# Reading a Helix-Turn-Helix Interface, One Substitution at a Time

Our target is a helix-turn-helix transcriptional regulator from Actinomycetota.

Target sequence: MNTRVVYEVRRGGDMGAAVAAARRDRGLTQAELAEQLGIDRGYLAAIETGRTNRLIEHLLRALRRLGADVTVTWPAAPSAGASRVDR

Starting binder sequence: MEELKIDVDKVKTPEDFEKYAEELAKIIKETAKKDKASALRVMLVGSHFGAKIEEEGSPEKIKKRAEEFVEAYNLLRKGDKKGAQRVTSR

Co-folded model of the target and the binder:
Amino acid sequence: MNTRVVYEVRRGGDMGAAVAAARRDRGLTQAELAEQLGIDRGYLAAIETGRTNRLIEHLLRALRRLGADVTVTWPAAPSAGASRVDR
Amino acid sequence: MEELKIDVDKVKTPEDFEKYAEELAKIIKETAKKDKASALRVMLVGSHFGAKIEEEGSPEKIKKRAEEFVEAYNLLRKGDKKGAQRVTSR
């Protein structure tokens, strides 16, 4: 079984931190990851600094209420993996 | 991925947009069962527009951002992530 990194996302700032950690472990630039995720590079840069907003905070609360545990996981080994929402 | 029904004419404050977080959470949870990457993209696009809406100073600009979110979301429903990226980059 490959070692996987698991980053729990409880608050909006955790999402950006998890994305930044996964990106660095994968050797990707912000531009490359933004393209793979389909989002604005400037926004990706902003969330990696820990910025959050009321929508994402509410969304995480709603997901938790629905019984979803939000984690970002990626393989620590050579497998390429994207960030994901578990459950 | 389900259609998200937003009445953009009623989105005048950040709180108005925040109300859709409940419906988005349901969509994200269901989408993640089939395609976790798509669920992540929807989550991040929603977060992007949540941040943009908090930065705007007028109801007219907030409505415009809500319209852009709907456009980006529907592009993601079609699998057009590059199209969605272009909308988020405006």

The structures here are computed, and so is every verdict on whether a substitution helps, hurts or leaves binding alone; nothing has been measured.

## Round 1: E22D

We begin on the binder's first helix, where Glu22 hydrogen-bonds to the target's His58 and forms a salt bridge with its Arg65. The substitution is E22D, which keeps the negative charge on a shorter side chain.

E22D makes the predicted binding no different, so the starting design remains the baseline. Asp22 still hydrogen-bonds to His58 and now packs against it, while the salt bridge with Arg65 disappears from the model. Keeping the acid, and with it the His58 contact, may be enough to offset that loss.

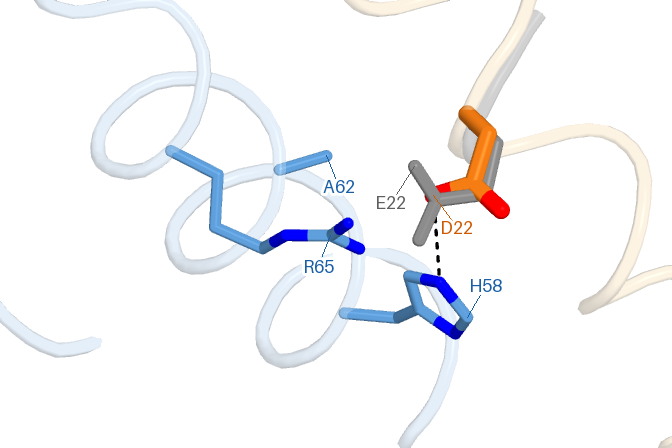
Close-up of E22D, with the old side chain in gray, the new one in orange, and the target's His58, Ala62 and Arg65 in blue. Throughout, dashed lines are the polar contacts of just the one model drawn; the text counts only contacts that most of the models share.

## Round 2: K36P, G50Y, L75Y

Three substitutions arrive together. K36P sits near the start of the binder's second helix, where Lys36 packs against the target's Arg84. G50Y is further along that helix, where Gly50 only grazes the target's Asn53 and Leu55. L75Y is on the third helix, and Leu75 has no lasting contact with the target.

Swapping in K36P, G50Y and L75Y is predicted to leave the binder a stronger binder of the target, and all three carry forward into the new baseline. Pro36 still packs against Arg84, and Tyr75 still touches nothing steadily. Tyr50, though, packs on the target's Asn53, Arg54 and Leu55. A large aromatic ring where there was no side chain is a plausible source of the gain, but the three are never separated here.

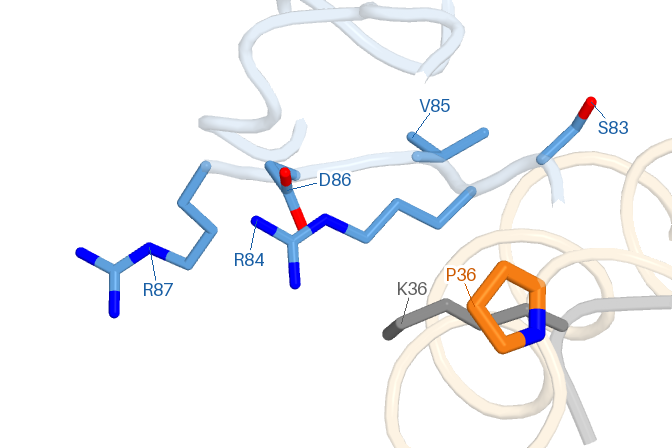
Close-up of K36P, with the target's Ser83, Arg84, Val85, Asp86 and Arg87.

## Round 3: T88S

Now to the binder's last helix. Thr88 uses its side chain to hydrogen-bond to the backbone of the target's Asp40. T88S keeps the hydroxyl and removes a methyl group.

With T88S installed, the binder is predicted to prove superior, and Ser88 joins the baseline. Its side chain now hydrogen-bonds to the backbone of the target's Gly38, and it packs on Ile39. The smaller residue may simply fit more closely against this loop. There is a price elsewhere: the binder's Gln85 loses a backbone-to-backbone hydrogen bond with Gly38.

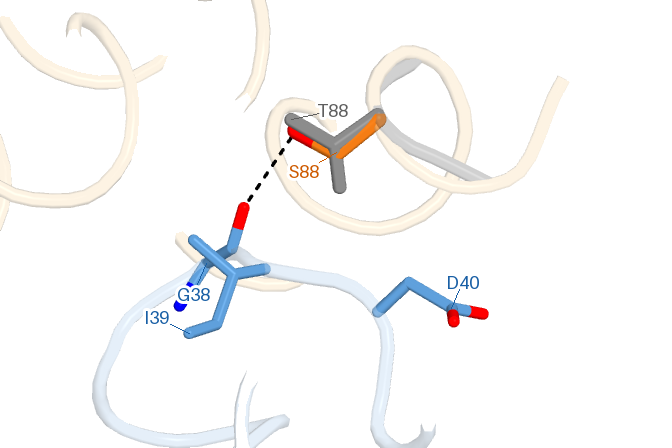
Close-up of T88S, with the target's Gly38, Ile39 and Asp40.

## Round 4: H48Q

We return to the second helix, where the binder's His48 packs on the target's Asp40 and Tyr43. The substitution is H48Q, exchanging an aromatic ring for a flexible amide.

Assessed computationally, H48Q outperforms the running best, and Gln48 is carried forward. It still packs on Tyr43, adds packing on the target's Ile39, and its side chain hydrogen-bonds to the backbone of Asp40. The likely reason is that a polar side chain gains a polar partner here without giving up its packing.

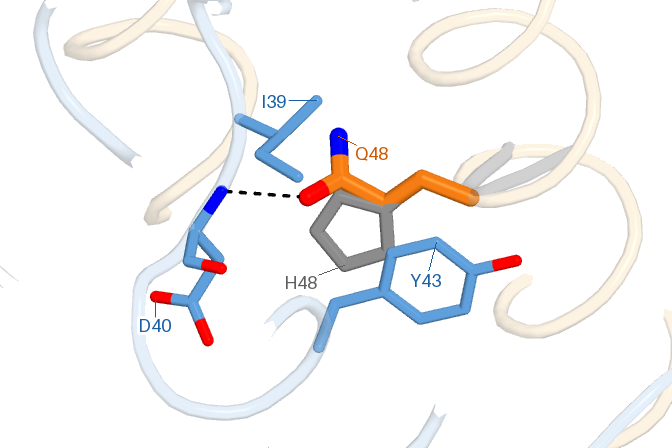
Close-up of H48Q, with the target's Ile39, Asp40 and Tyr43.

## Round 5: A37L

Near the start of the second helix, the binder's Ala37 makes no steady contact with the target. A37L offers a much larger hydrophobic side chain. Does the extra bulk find something to hold?

If you make A37L in this binder, predicted binding to the target stays put, and the baseline keeps Ala37. Leu37 only brushes the target's own Leu37 and Ser83. Meanwhile a salt bridge between the binder's Glu55 and the target's Arg51 drops out. Added size probably counts for little when it settles against so little surface.

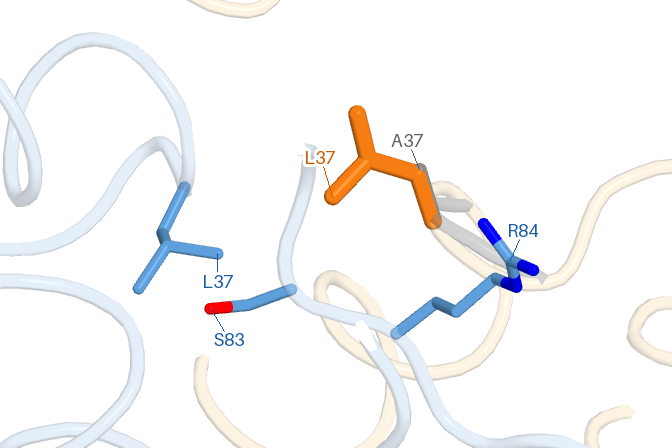
Close-up of A37L, with the target's Leu37, Ser83 and Arg84.

## Round 6: Q85N, S88G

Two substitutions fall on the last helix. At Q85N, the binder's Gln85 packs on the target's Glu35 and Gly38, and its side chain hydrogen-bonds to the backbone of Ile39. At S88G, Ser88 hydrogen-bonds to the backbone of Gly38 and packs on Ile39.

With Q85N and S88G in place, binding to the target is predicted to be weaker than for the running best, so neither is kept. Asn85 holds on to Gly38 and the hydrogen bond to Ile39 but loses Glu35. Gly88, with no side chain, has no steady contact. Lost side-chain contacts at both positions fit the decline, though the pair cannot be divided.

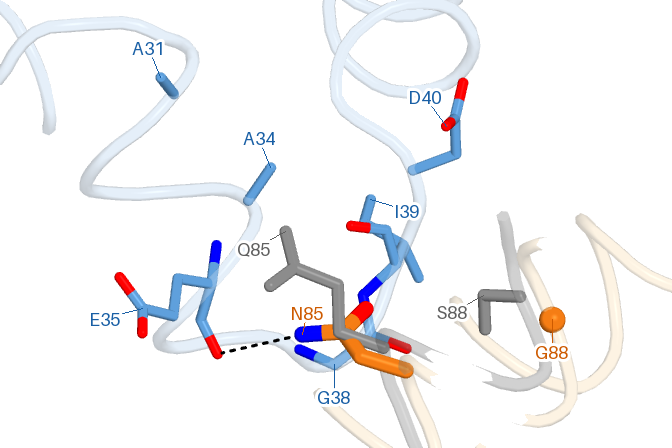
Close-up of Q85N and S88G, with the target's Ala31, Ala34, Glu35, Gly38, Ile39 and Asp40.

## Round 7: S89R

One residue further along, the binder's Ser89 hydrogen-bonds to the target's Asp40. S89R replaces it with a long, positively charged side chain.

S89R makes the predicted binding no different, and Ser89 stays in the baseline. Arg89 packs on Asp40 but no longer hydrogen-bonds to it. The new packing may offset the missing hydrogen bond; opposite charges alone do not guarantee a gain, and no salt bridge appears in the model.

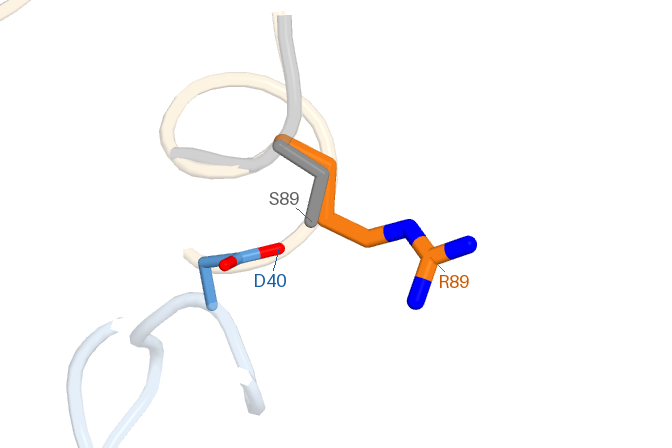
Close-up of S89R, with the target's Asp40.

## Round 8: E22H, Y50H, S89H

Three histidines go in at once. E22H replaces the acid that contacts the target's His58 and Arg65. Y50H replaces the tyrosine packed on Asn53, Arg54 and Leu55. S89H replaces the serine hydrogen-bonded to Asp40.

Swapping in E22H, Y50H and S89H is predicted to leave the binder a weaker binder of the target, and the baseline does not move. His22 loses both earlier partners and packs on the target's Leu66 instead. His50 keeps Asn53 and Leu55 but not Arg54, and His89 packs on Asp40. Losing the negative charge at position 22 is one plausible cause, but the trio hides each residue's share.

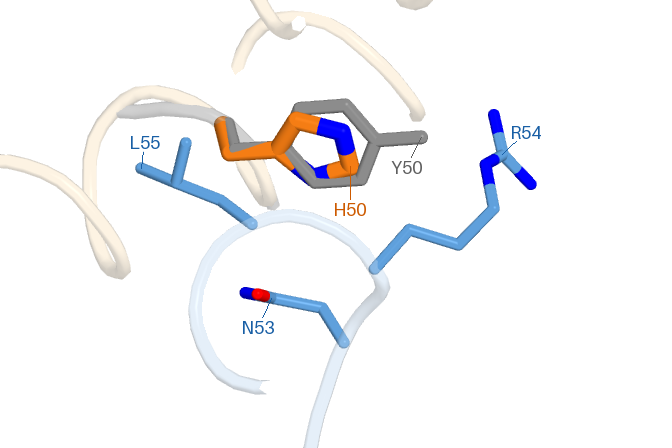
Close-up of Y50H, with the target's Asn53, Arg54 and Leu55.

## Round 9: F17I, E18Y, E55D

This round spans two helices. F17I changes a first-helix phenylalanine that only skims the target's Leu55. E18Y changes a glutamate that forms a salt bridge with Arg54 and both hydrogen-bonds to and packs on His58. E55D shortens a second-helix glutamate that is salt-bridged to the target's Arg51.

With F17I, E18Y and E55D installed, the binder is predicted to prove inferior, and all three are dropped. Ile17 and Asp55 have no steady contacts. Tyr18 packs on Arg54 and His58, but without the salt bridge or hydrogen bond. Removing negative charge beside an arginine may hurt, even though the binder's Glu15 picks up a salt bridge with Arg54. The blame still cannot be assigned to one residue.

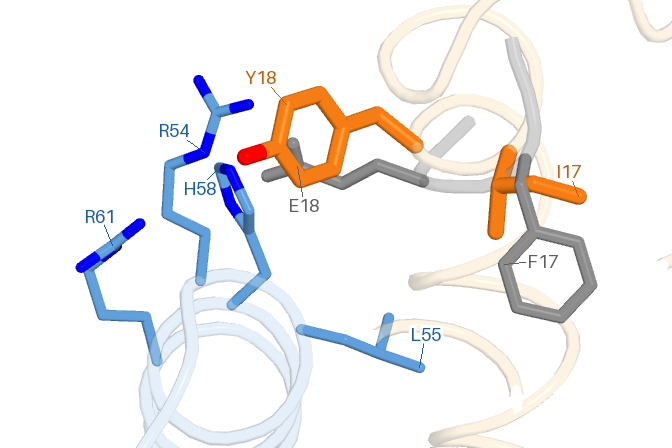
Close-up of E18Y and F17I, with the target's Arg54, Leu55, His58 and Arg61.

## Round 10: P36L, Q85N

P36L alters the proline packed against the target's Arg84. Q85N returns, this time without a change at position 88, and again replaces the glutamine that touches Glu35, Gly38 and the backbone of Ile39.

Assessed together, P36L and Q85N are predicted to underperform the running best, so Pro36 and Gln85 remain. Leu36 finds no steady partner. Asn85 packs on Gly38 and its side chain hydrogen-bonds to the backbones of Glu35 and Gly38, but its link to Ile39 is gone. The shorter amide may suit this site less well, though the loss at position 36 could matter just as much.

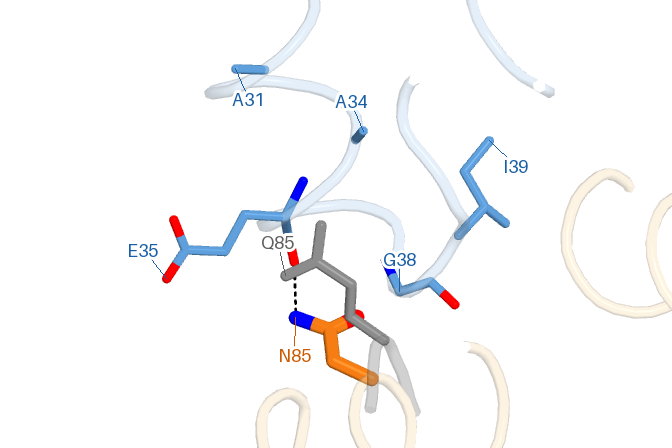
Close-up of Q85N, with the target's Ala31, Ala34, Glu35, Gly38 and Ile39.

## Round 11: Q48V

Here is a single substitution at a position we have already met. The binder's Gln48 packs on the target's Ile39 and Tyr43 and hydrogen-bonds through its side chain to the backbone of Asp40. Q48V puts a hydrophobic residue there.

If you make Q48V in this binder, predicted binding to the target goes down, and Gln48 stays. Val48 retains the packing on both Ile39 and Tyr43, but the hydrogen bond is gone. The likely lesson is about polarity: valine's side chain cannot hydrogen-bond to Asp40.

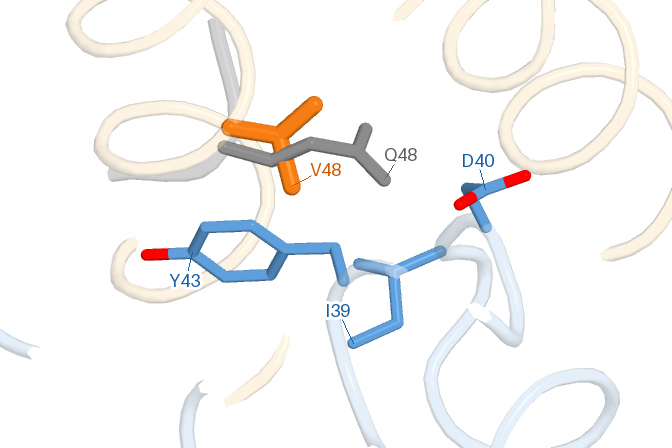
Close-up of Q48V, with the target's Ile39, Asp40 and Tyr43.

## Round 12: M43R, S47E, Q85L

Three substitutions again. M43R falls where the binder's Met43 packs on the target's Met15, Leu59 and Leu60. S47E falls where Ser47 packs on Ile56, its side chain hydrogen-bonded to Tyr43 and its backbone to Asn53. Q85L replaces the glutamine facing Glu35, Gly38 and Ile39.

With M43R, S47E and Q85L in place, binding to the target is predicted to be far weaker than for the running best, and the baseline is unchanged. The model settles on no binding pose it can trust, so there are no new contacts to interpret. A positive charge facing a hydrophobic cluster is a likely problem, but the other two substitutions may contribute.

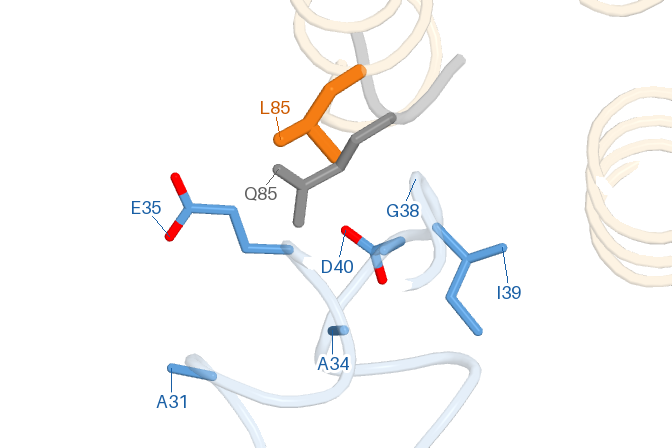
Close-up of Q85L, with the target's Ala31, Ala34, Glu35, Gly38, Ile39 and Asp40.

## Round 13: A84G

This substitution removes a single methyl group. The binder's Ala84, on the last helix, barely reaches the target's Gly38. A84G takes away even that.

A84G makes the predicted binding much weaker, and Ala84 is retained. Gly84 has no steady contact, and several contacts shift elsewhere: Met43 loses Leu60, for instance, while Lys52 gains a salt bridge with the target's Asp40. These changes do not explain so large a drop. Glycine does tend to loosen helices, which is a possibility rather than a finding.

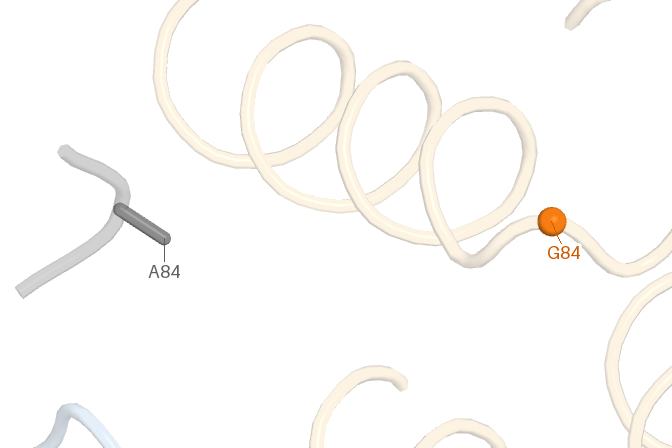
Close-up of A84G, with the old binder laid onto the new pose and no target residue near enough to be drawn.

## Round 14: E18R, E22G, Y50P

E18R reverses the charge on a residue that contacts the target's Arg54 and His58. E22G strips away the acid contacting His58 and Arg65. Y50P replaces the tyrosine lying on Asn53, Arg54 and Leu55.

Swapping in E18R, E22G and Y50P is predicted to leave the binder a far weaker binder of the target, so all three are set aside. The pose shifts, and none of the new residues keeps a steady contact. Placing positive charge near Arg54 is a plausible contributor, alongside the loss of Glu22 and Tyr50; the individual effects remain tangled.

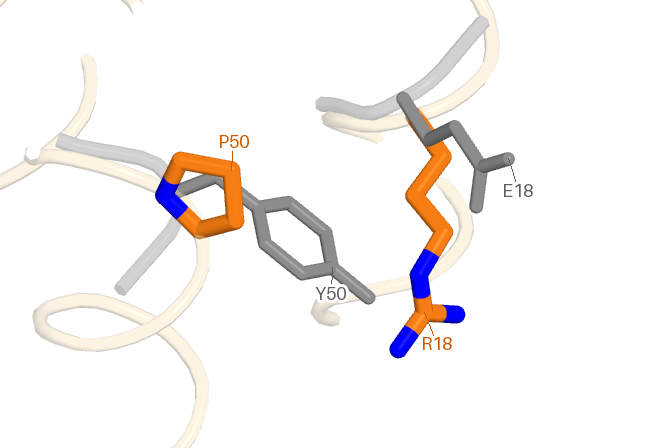
Close-up of E18R and Y50P, with the old binder laid onto the new pose and no target residue near enough to be drawn.

## Round 15: Q48A, S88G

Both substitutions trim side chains that face the same target loop. At Q48A, Gln48 contacts Ile39, Asp40 and Tyr43. At S88G, Ser88 contacts Gly38 and Ile39.

With Q48A and S88G installed, the binder is predicted to prove inferior, and the baseline holds. Ala48 keeps only its packing on Tyr43, and Gly88 again has no steady contact. The binder's Ser89 also loses its hydrogen bond to Asp40. Less side chain means less to pack and fewer polar links, a reading that fits the pair without ranking its members.

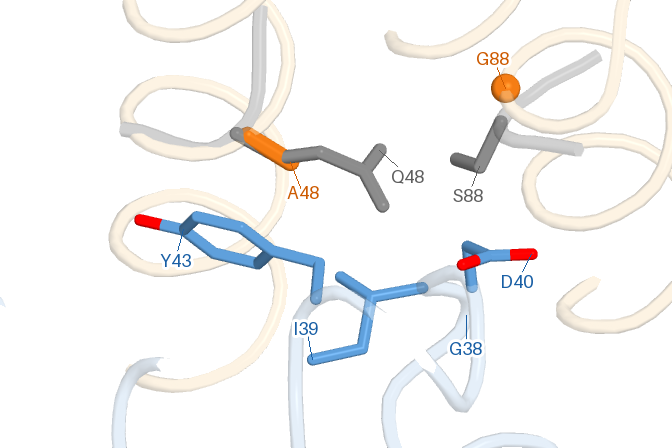
Close-up of Q48A and S88G, with the target's Gly38, Ile39, Asp40 and Tyr43.

## Round 16: F17L, M43F

F17L changes the first-helix phenylalanine that just grazes the target's Leu55. M43F changes the second-helix methionine packed on Met15, Leu59 and Leu60.

Assessed as a pair, F17L and M43F are predicted to outperform the running best, and both enter the baseline. Leu17 has no steady contact. Phe43 keeps all three of methionine's partners and adds the target's Ile56 and Leu63. A larger aromatic side chain in a hydrophobic cluster is the likelier source of the gain, although F17L is not tested alone. The improvement comes despite the loss of side-chain hydrogen bonds from Gln85 and Ser89.

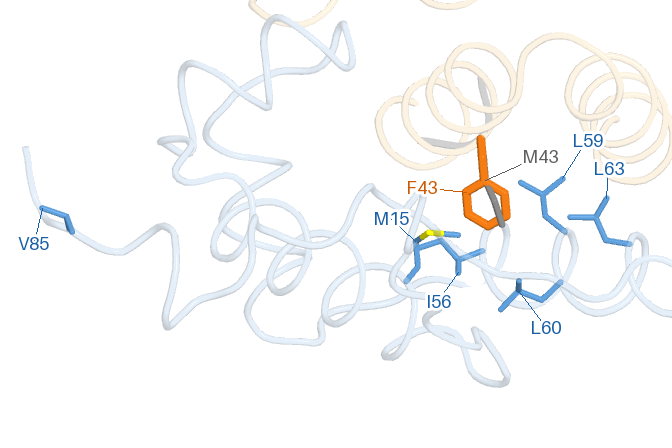
Close-up of M43F, with the target's Met15, Ile56, Leu59, Leu60, Leu63 and Val85.

## The final design

The best design is the one from this last round, carrying K36P, G50Y, L75Y, T88S, H48Q, F17L and M43F. It is predicted to bind far more strongly than the starting design, with a confidently modelled interface.

Final binder sequence: MEELKIDVDKVKTPEDLEKYAEELAKIIKETAKKDPASALRVFLVGSQFYAKIEEEGSPEKIKKRAEEFVEAYNYLRKGDKKGAQRVSSR

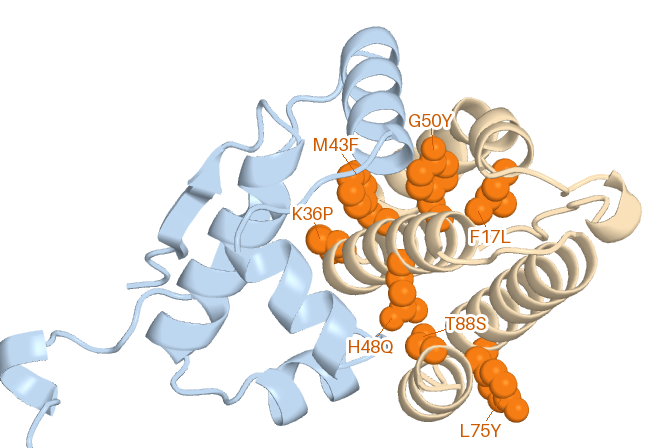
The whole final complex, with the target in pale blue, the binder in pale orange, and the side chains that differ from the start shown as orange spheres.

## What this target wants from a binder

The predictions favor a hydrophobic center with polar and charged contacts around it. At the center is binder position 43, facing the target's Met15, Ile56, Leu59, Leu60 and Leu63. A large hydrophobic side chain suits it, with phenylalanine the best seen, though it arrives alongside F17L. Arginine there belongs to a trio that fails badly.

On the first helix, keep acids at positions 18 and 22, facing Arg54, His58 and Arg65. Aspartate is tolerated at 22; the other replacements at these two positions all accompany losses, always in combination.

Against the target's loop, the clearest evidence is at position 48. Glutamine, which can both pack and hydrogen-bond, beats histidine and valine in single substitutions. At 88, serine beats threonine, while glycine appears only in losing pairs. Glutamine at 85 is the cautious choice, since asparagine and leucine appear only in losing combinations.

At position 50, the predictions lean toward tyrosine over Asn53, Arg54 and Leu55; histidine and proline there both come with losses, but never alone. Keep alanine at 84, where glycine by itself is costly for reasons the contacts do not reveal. Positions 37 and 89 tolerate the single changes tried, so they look like poor places to seek large gains.

Above all, avoid placing positive charge against the hydrophobic cluster or beside Arg54, and avoid trimming away side chains that already hold the loop.